# Fitting a minibinder to a tuberculosis enzyme

An arginine sits between a methionine and an isoleucine on a loop of Mycobacterium tuberculosis phosphoribosylglycinamide formyltransferase, placing a positive charge between two greasy side chains. It belongs to an arginine-rich site that is the target of a 91-residue minibinder.

Target sequence: MQEPLRVPPSAPARLVVLASGTGSLLRSLLDAAVGDYPARVVAVGVDRECRAAEIAAEASVPVFTVRLADHPSRDAWDVAITAATAAHEPDLVVSAGFMRILGPQFLSRFYGRTLNTHPALLPAFPGTHGVADALAYGVKVTGATVHLVDAGTDTGPILAQQPVPVLDGDDEETLHERIKVTERRLLVAAVAALATHGVTVVGRTATMGRKVTIG

Starting binder: GDDDDPKLLRKFKAAKVTFFLTEFRGKVELDAFSDDPDQPRPNFEVELDGDVDGPYTLSYEFFNTPDGDEIKKKDFDDAEDLIAFAKTLAQ

The two are predicted to dock like this:
């Protein structure tokens, strides 16, 4: 029997959010992480000037910036982002529209504790064109997936999924916007579940003791 | 709203890579995405620095070089020279 990876409960969990863009997932986490929600955003890491950094500053959450150009190599950048993230002592890391590849130093330090979302029902339609690919294939149901980050692209153990219908007349924009609503809600629910219950991973199967649902 | 989002300046393709040149608060960025369903990421990474009217510095790195991981830099005075060079990275 393969030895399980165990990630203990961490509530109230310290979250670091990594972002490169508009920050809509970050905003959803900030809005949700109040009151009795079992986590708080303690820092936001970015790789560029972006709206997510402004959102964090407006919420009085520390921002750290790790630019590719400031380092002699991607390996040096990997060390730097790992150290900058670890300095905030996170229980969980959320990759929320983060455009840089997380390297082996980061993954070694935060495996089992780093989450990402994907706008498809993985394993279907991985990669940057998941919405367009689902639409082009003609599926009637797509969705959102929250998964643990591993060394591959969209390949880590799945924590939660929620279906989203493809409607007649959808184009990429209308479908993506429908998925984004679900994606934000699913991420908020998955973070709460992971913080409250932890997770056990055996092979590719992640078990949190209770299903993550929205709606 | 929409004024808070990056503005698309140019979208261009070379080989199986689509590039987006964008502007946020007067600063530019370049992002490269794989169009290859069998390769979810390009074999290089880029970062662009500069003002919307230039000059620009492109930082880039190929993953599969014999010299290992090294971030290289190249300066450009105008966007067309930048775009032409970026296309060569996808080749």
């Amino acid at each position: 029997m393969q030895e399980p990876l165990r990630v203990p409960p961490s509530a109230p969990a310290r979250l670091v959010v990594l972002a490169s863009g508009t920050g809509s997932l970050l905003r959803s986490l900030l809005d949700a992480a109040v009151g009795d929600y079992p986590a708080r955003v303690v820092a936001v890491g970015v790789d560029r000037e972006c709206r997510a950094a402004e959102i964090a500053a407006e919420a009085s959450v520390p921002v750290f910036t790790v630019r590719l150009a400031d380092h002699p190599s991607r390996d040096a950048w990997d060390v730097a982002i790992t150290a900058a993230t670890a300095a905030h002592e996170p229980d969980l890391v959320v990759s929320a529209g983060f455009m840089r590849i997380l390297g082996p130093q980061f993954l070694s330090r935060f495996y089992g504790r780093t989450l990402n979302t994907h706008p498809a029902l993985l394993p279907a339609f991985p990669g940057t064109h998941g919405v367009a690919d689902a639409l082009a294939y003609g599926v009637k149901v797509t969705g959102a997936t929250v998964h643990l980050v591993d060394a591959g692209t969209d390949t880590g153990p799945i924590l939660a999924q929620q279906p989203v219908p493809v409607l007649d007349g959808d184009d990429e924009e209308t479908l993506h916007e429908r998925i984004k609503v679900t994606e934000r809600r699913l991420l908020v629910a998955a973070v709460a579940a992971l913080a409250t219950h932890g997770v056990t991973v055996v092979g590719r199967t992640a078990t949190m003791g209770r299903k993550v649902t929205i709606g | 709203g929409d004024d808070d989002d990056p503005k698309l300046l140019r979208k261009f393709k070379a080989a199986k890579v689509t590039f987006f040149l964008t502007e946020f608060r007067g600063k530019v960025e370049l992002d490269a995405f794989s169009d290859d369903p069998d390769q979810p990421r390009p074999n290089f990474e880029v970062e662009l620095d500069g003002d919307v009217d230039g000059p620009y510095t492109l930082s880039y790195e190929f993953f599969n070089t014999p010299d290992g991981d090294e971030i290289k830099k190249k300066d450009f005075d105008d966007a067309e020279d930048l775009i032409a060079f970026a296309k060569t990275l996808a080749q």

All structures and outcomes here are computed, not measured in an experiment. Each design mutates the template, meaning the best binder so far. Mutations always belong to the binder, and their contact partners to the target.

Design 1. Do R25K, E47D and D69N improve predicted binding? Binder R25 pairs with target E54 but lies near R51, E47 touches target R67, L68, A69 and R100, and D69 sits near target D75. Prediction: yes, binding improves, and this becomes the template. K25 keeps its salt bridge, binder D47 still holds R100 and the L68 and A69 backbone, and N69 hydrogen-bonds to D75. Two like-charge pairings disappear, although no single mutation can be credited.

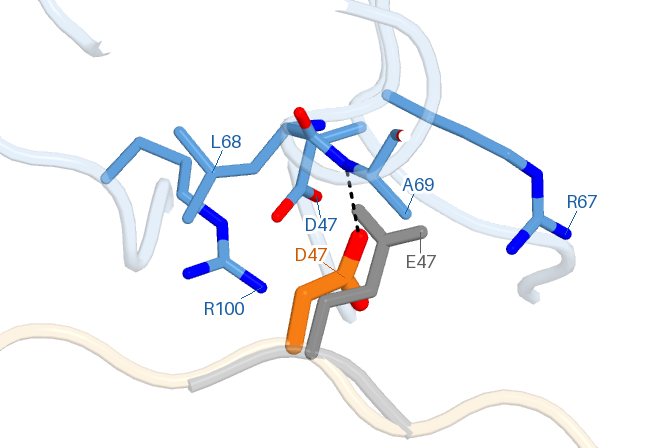
E47D beside target R67, L68, A69 and R100, with the old side chain gray, the new one orange and target residues blue. Only one of the repeated predictions is pictured each time, with dashes for its possible hydrogen bonds; the text follows the consensus of the predictions, so the two can differ.

Design 2. How would F24Y and D31P change the interaction? Binder F24 rests against target E49, C50 and R51, while D31 forms a salt bridge with target R48. Prediction: they would weaken it greatly. No reliable binding arrangement emerges. Proline removes a charge and may disrupt the strand, but the tyrosine could also contribute.

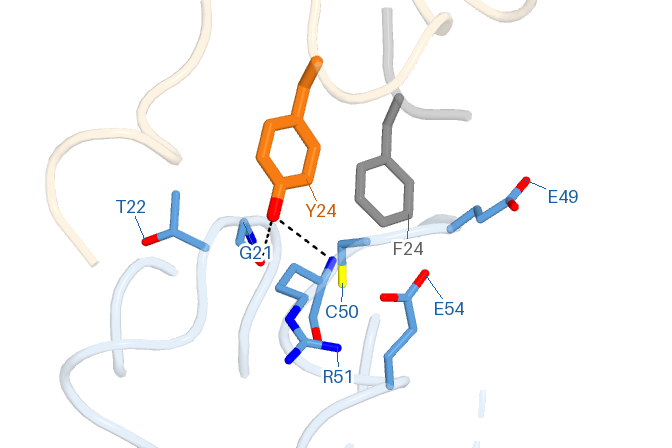
F24Y with target E49, C50, R51 and E54.

Design 3. Would E29Y, E45F and D47L hurt how the binder sticks? Binder E29 pairs with target R48, E45 with R74 and R100, and D47 with R100. Prediction: yes, they would hurt badly. The binder can no longer be placed with confidence, plausibly because three acids facing arginines are lost at once.

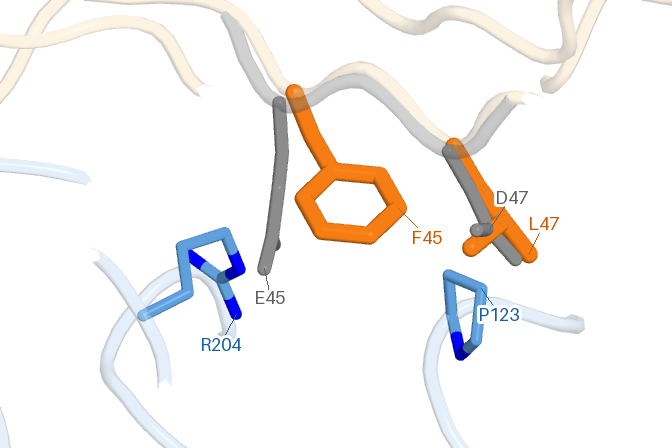
E45F and D47L with target P123 and R204, the old binder overlaid on the new pose.

Design 4. Are K25R, S34T and E45Q harmful or helpful? Binder K25 pairs with target E54, the S34 backbone bonds to H129, and E45 meets L68, R74 and R100. Prediction: neither, apparently, so the template stays. R25 and T34 keep those links, though R25 again lies near target R51. Q45 hydrogen-bonds to R100, which may partly make up for its lost salt bridges.

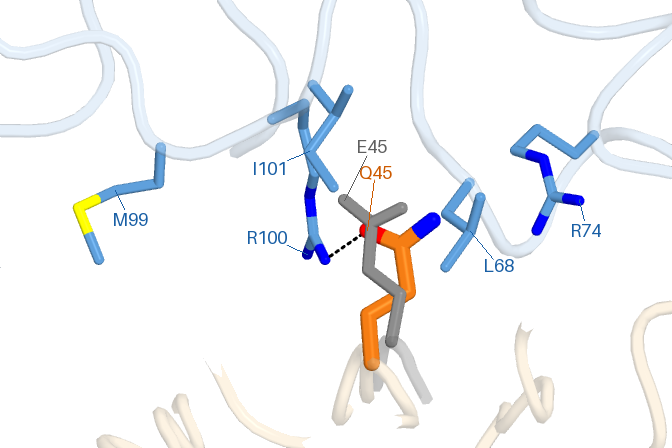
E45Q with target L68, R74 and R100.

Design 5. If we make D4W, D47L and I71L, do we lose predicted affinity? Binder D4 pairs with target R51, D47 bonds to L68, A69 and R100, and I71 lies against L68, H71, P72 and S73. Prediction: yes, affinity falls sharply. W4 leans on target T22 and R51, L47 touches only R100, and L71 shifts toward A69 while keeping a backbone bond to P72. The lost salt bridges and hydrogen bonds are a likely cause.

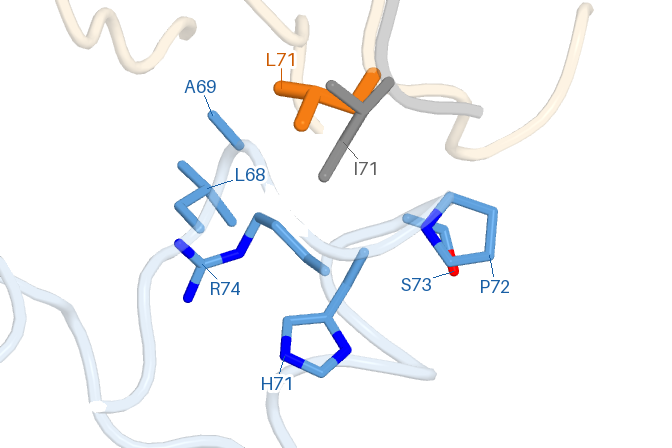
I71L with target L68, A69, H71, P72 and S73.

Design 6. Compared with the template, do D5E and R41H improve predicted binding? Binder D5 touches target T22, while R41 rests on I101 and hydrogen-bonds to T153. Prediction: yes, binding improves, and both mutations carry forward. E5 only grazes T22, and H41 keeps I101 without the hydrogen bond. These contacts do not explain the gain.

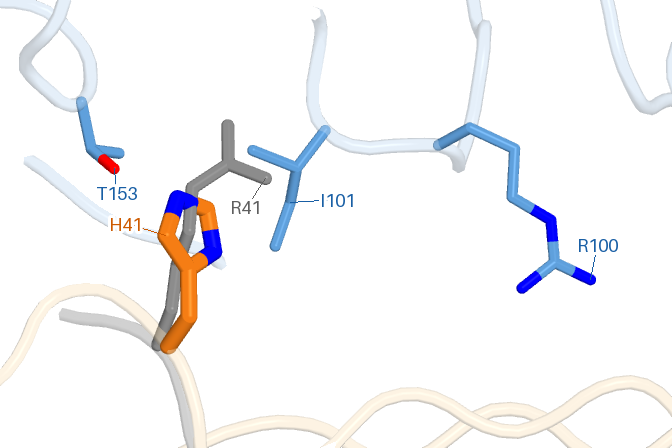
R41H with target R100, I101 and T153.

Design 7. How would D47Q change the interaction? Binder D47 pairs with target R67 and R100 and bonds to the backbone of L68 and A69. Prediction: it would strengthen it, giving a new template. Q47 gives up the salt bridges, keeps those backbone bonds and adds one to the backbone of the target's own D47. Its slim amide probably fits because it can both donate and accept hydrogen bonds, whereas a carboxylate only accepts.

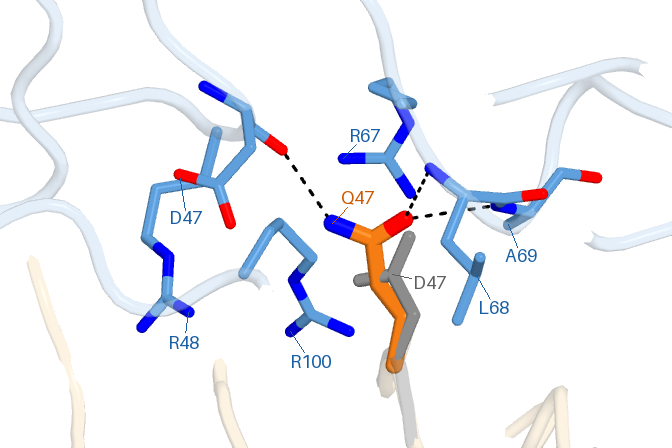
Binder D47Q with target D47, R67, L68 and A69.

Design 8. Would N69D hurt the binder's grip? Binder N69 shares a backbone-to-backbone hydrogen bond with target R74. Prediction: no, likely no real effect, and the template keeps N69. D69 loses that bond and again sits near target D75, so this repulsion seems to matter little.

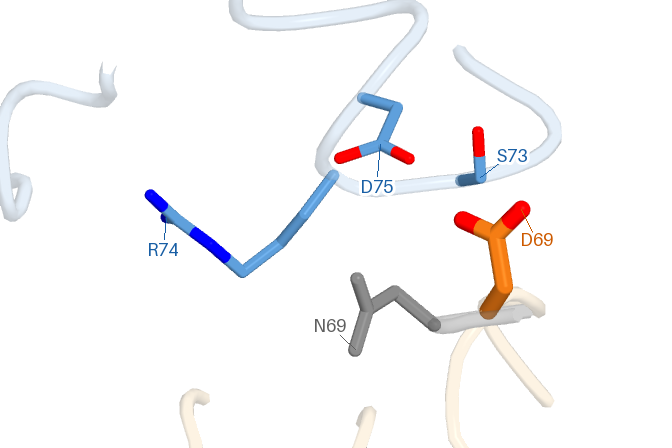
N69D with target S73, R74 and D75.

Design 9. Are E29T, H41D and V46L harmful or helpful? Binder E29 touches target R48, H41 touches I101, and the V46 backbone bonds to R100. Prediction: neither, it seems, and they are set aside. All those contacts survive, and D41 adds a hydrogen bond to target T153. Position 46 may tolerate the swap because it binds through its backbone.

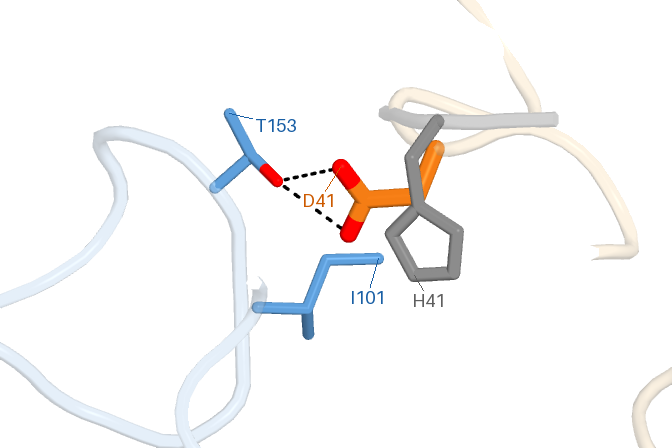
H41D with target I101 and T153.

Design 10. With D35T, P40K and D49Q, do we lose predicted affinity? Binder D35 hydrogen-bonds to target H129, P40 rests on T153, and D49 pairs with R67. Prediction: no, affinity is kept, and so is the template. T35 touches H129, K40 bonds to target G152 and T153, and Q49 lies against A69. The new contacts may offset the lost ones.

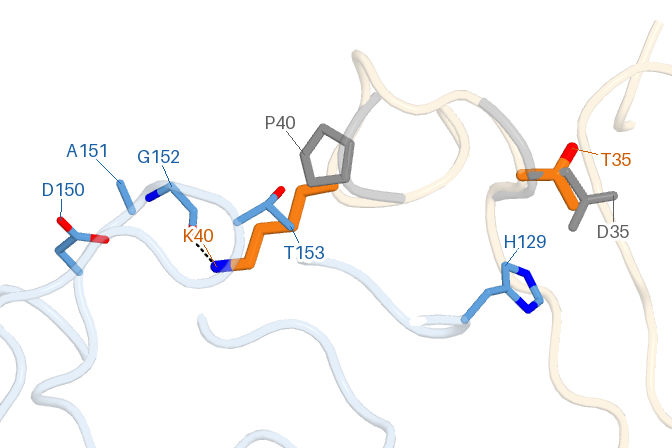
P40K and D35T with target H129, G152 and T153.

Design 11. Do E61I and I71V improve predicted binding? Binder E61 lies against target R74, and I71 against L68, H71, P72 and S73. Prediction: no, binding is on a par, and the template stands. I61 adds contact with L68, while the smaller V71 loses H71, perhaps an even trade.

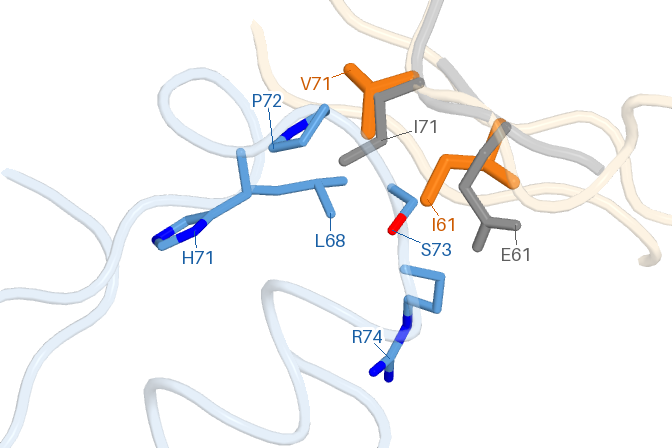
I71V and E61I with target L68, H71, P72, S73 and R74.

Design 12. How would E45L change the interaction? Binder E45 pairs with target R74 and R100, touches L68 and bonds to the I101 backbone. Prediction: it likely wouldn't change it, so E45 stays. L45 nestles against L68 and R74, suggesting that nonpolar contact can stand in for salt bridges here.

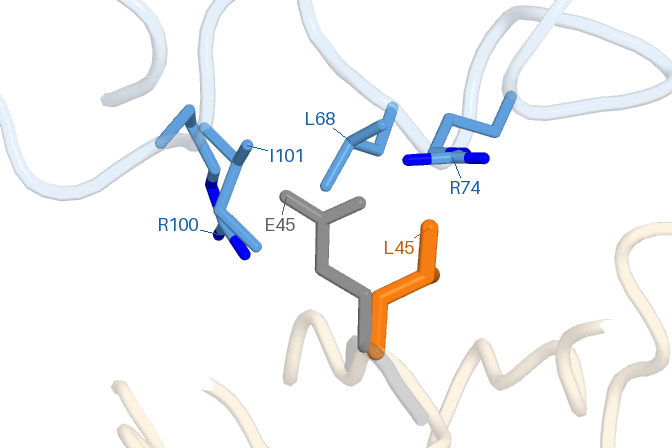
E45L with target L68, R74, R100 and I101.

Design 13. Would G1D, Q47E and S59T hurt how the binder sticks? Binder G1 has no stable partner, Q47 bonds to the backbone of target D47, L68 and A69, and S59 touches A69. Prediction: yes, they would hurt. D1 stays free, and T59 adds contact with L68. E47 gains a salt bridge to target R67 but loses the bond to target D47. That fits a need for a hydrogen-bond donor, though the mutation is not tested alone.

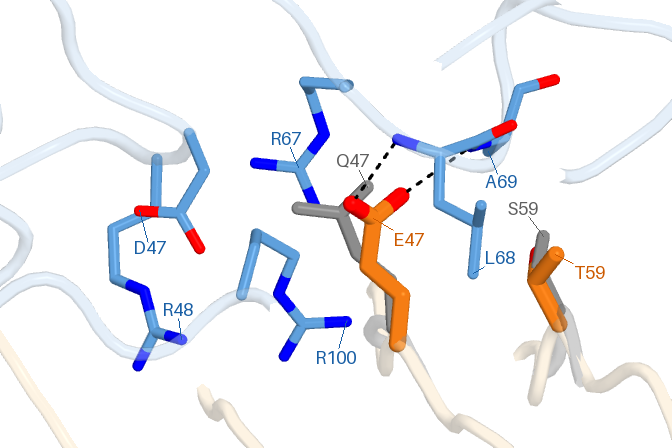
Q47E and S59T with target D47, R67, L68 and A69.

Design 14. Are V46M, Q47Y and I71W harmful or helpful? Binder V46 bonds to target R100, Q47 to the backbone of D47, L68 and A69, and I71 to the backbone of P72. Prediction: harmful, apparently. M46 keeps its bond, Y47 touches L68 and A69 without bonding, and W71 bonds to target H71 instead of P72. The bulky rings may fit this loop poorly.

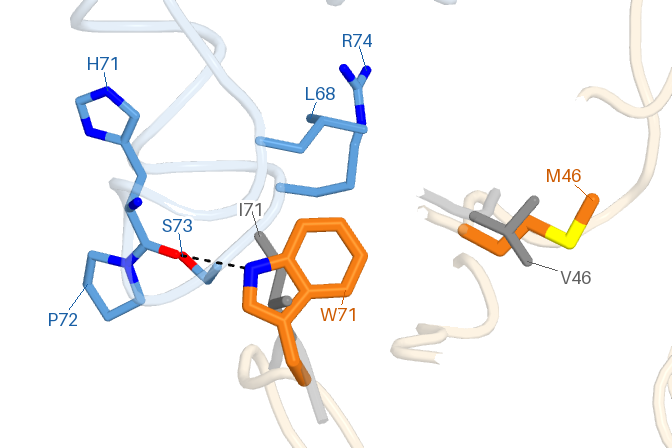
I71W and V46M with target L68, H71, P72, S73 and R74.

Design 15. If we make D49E and E70H, does predicted affinity drop? Binder D49 pairs with target R67, while E70 only brushes P72 and S73. Prediction: no, affinity holds, and the template is unchanged. Binder E49 keeps the salt bridge, though near target D70, and H70 remains peripheral, which probably explains the tie.

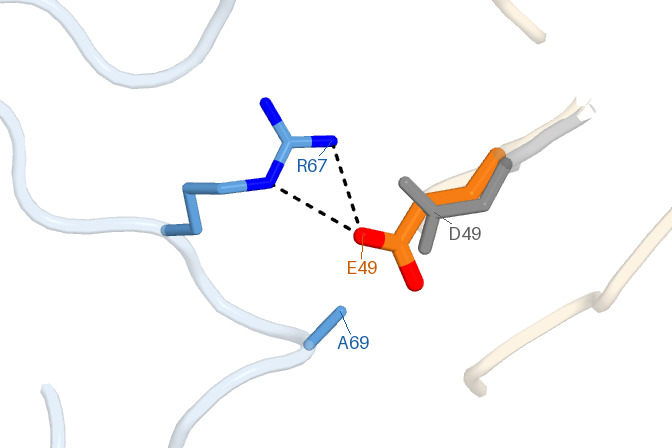
D49E with target R67 and A69.

Design 16. Does F63D improve predicted binding over the template? Binder F63 rests on target R74 and I101. Prediction: no, binding is about level, and F63 stays. D63 makes no lasting contact with the target, so the ring seems to contribute little.

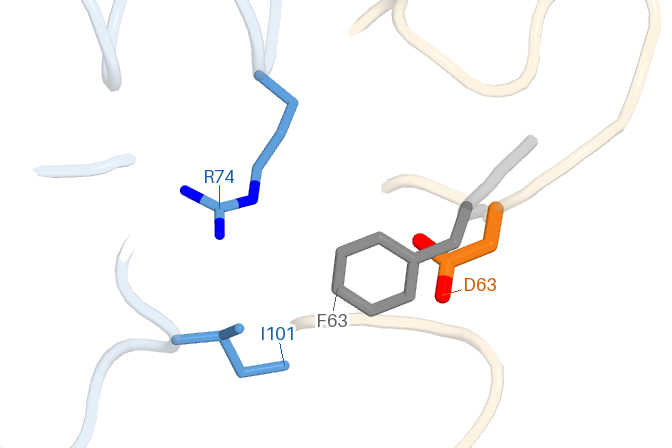
F63D with target R74 and I101.

Design 17. How would D31E and Q47Y change the interaction? Binder D31 pairs with target R48, and Q47 holds the backbone of target D47, L68 and A69. Prediction: they would weaken it greatly. E31 keeps R48 and also reaches target M99 and R100. Y47 hydrogen-bonds to target D47 and R67, but not to L68 or A69. Both designs with Y47 lose these backbone bonds, making that a likely cause.

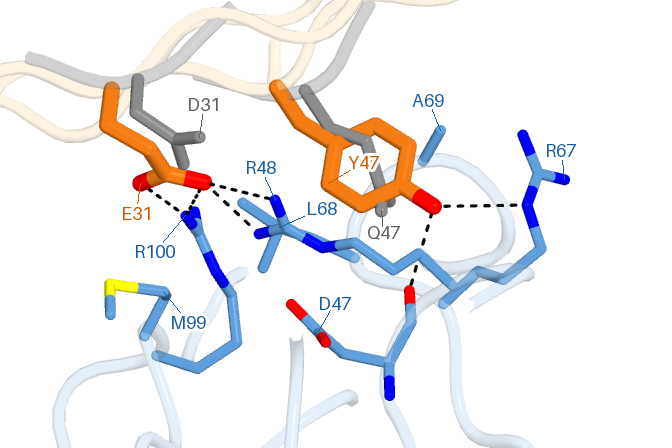
Q47Y and D31E with target D47, R48, R67, L68, A69 and R100.

Design 18. Would F33M and S34Q hurt the binder's hold? Binder F33 covers target M99 and T128, while S34 skims T128 and H129. Prediction: no, likely no real effect, and neither is adopted. M33 keeps only T128, and Q34 remains marginal. An aromatic ring appears optional here.

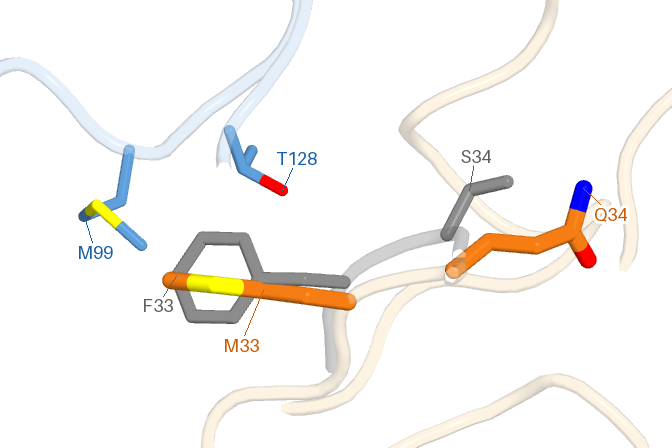
F33M and S34Q with target M99 and T128.

Design 19. Are F24W and E61L harmful or helpful? Binder F24 lies against target E49, C50 and R51, and E61 against R74. Prediction: slightly helpful, apparently, and both are kept. W24 extends to target E54, and L61 adds L68. Broader packing may explain the small gain, though neither mutation is isolated.

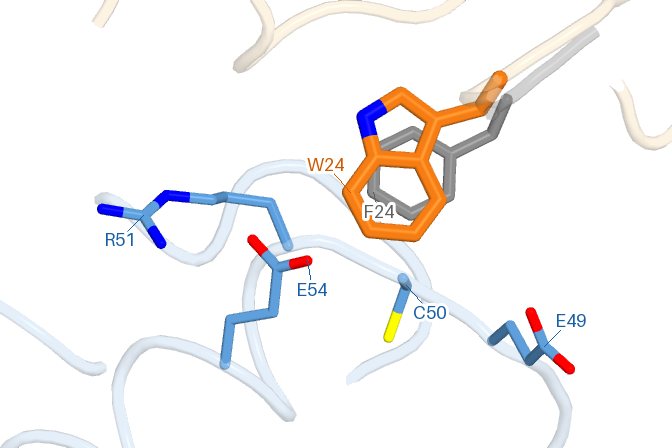
F24W with target E49, C50, R51 and E54.

Design 19 is the best overall and is predicted to bind far better than the start. It carries D5E, F24W, R25K, R41H, E47Q, E61L and D69N.

Final binder: GDDDEPKLLRKFKAAKVTFFLTEWKGKVELDAFSDDPDQPHPNFEVQLDGDVDGPYTLSYLFFNTPDGNEIKKKDFDDAEDLIAFAKTLAQ

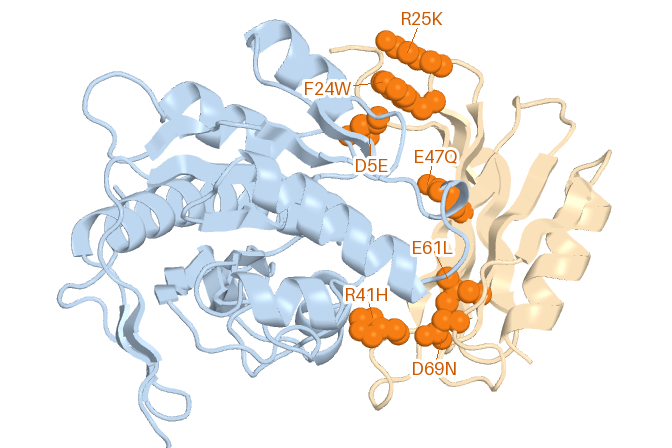
The final complex, with the target pale blue, the binder pale orange and side chains that differ from the start as orange spheres.

What does this target want from a binder? The predictions most clearly favor glutamine at binder position 47, where it bonds to the backbone of target D47, L68 and A69. Around it, they favor an aromatic ring at 24 against target E49, C50 and R51, and a branched nonpolar residue at 71 against L68 and P72. The best binder also keeps acids at 4 and 31 for target R51 and R48. Histidine at 41 and leucine at 61 suit the models too, although each arrives with another mutation.

Not every target arginine seems to need an acid: binder position 45 accepts leucine, and 29 and 49 lose their charge in designs with no predicted cost. Positions 33, 63 and 69 also look forgiving. The predictions disfavor combinations that put leucine or tyrosine at 47, place proline in the strand at 31, or replace several arginine-facing acids with greasy side chains at once.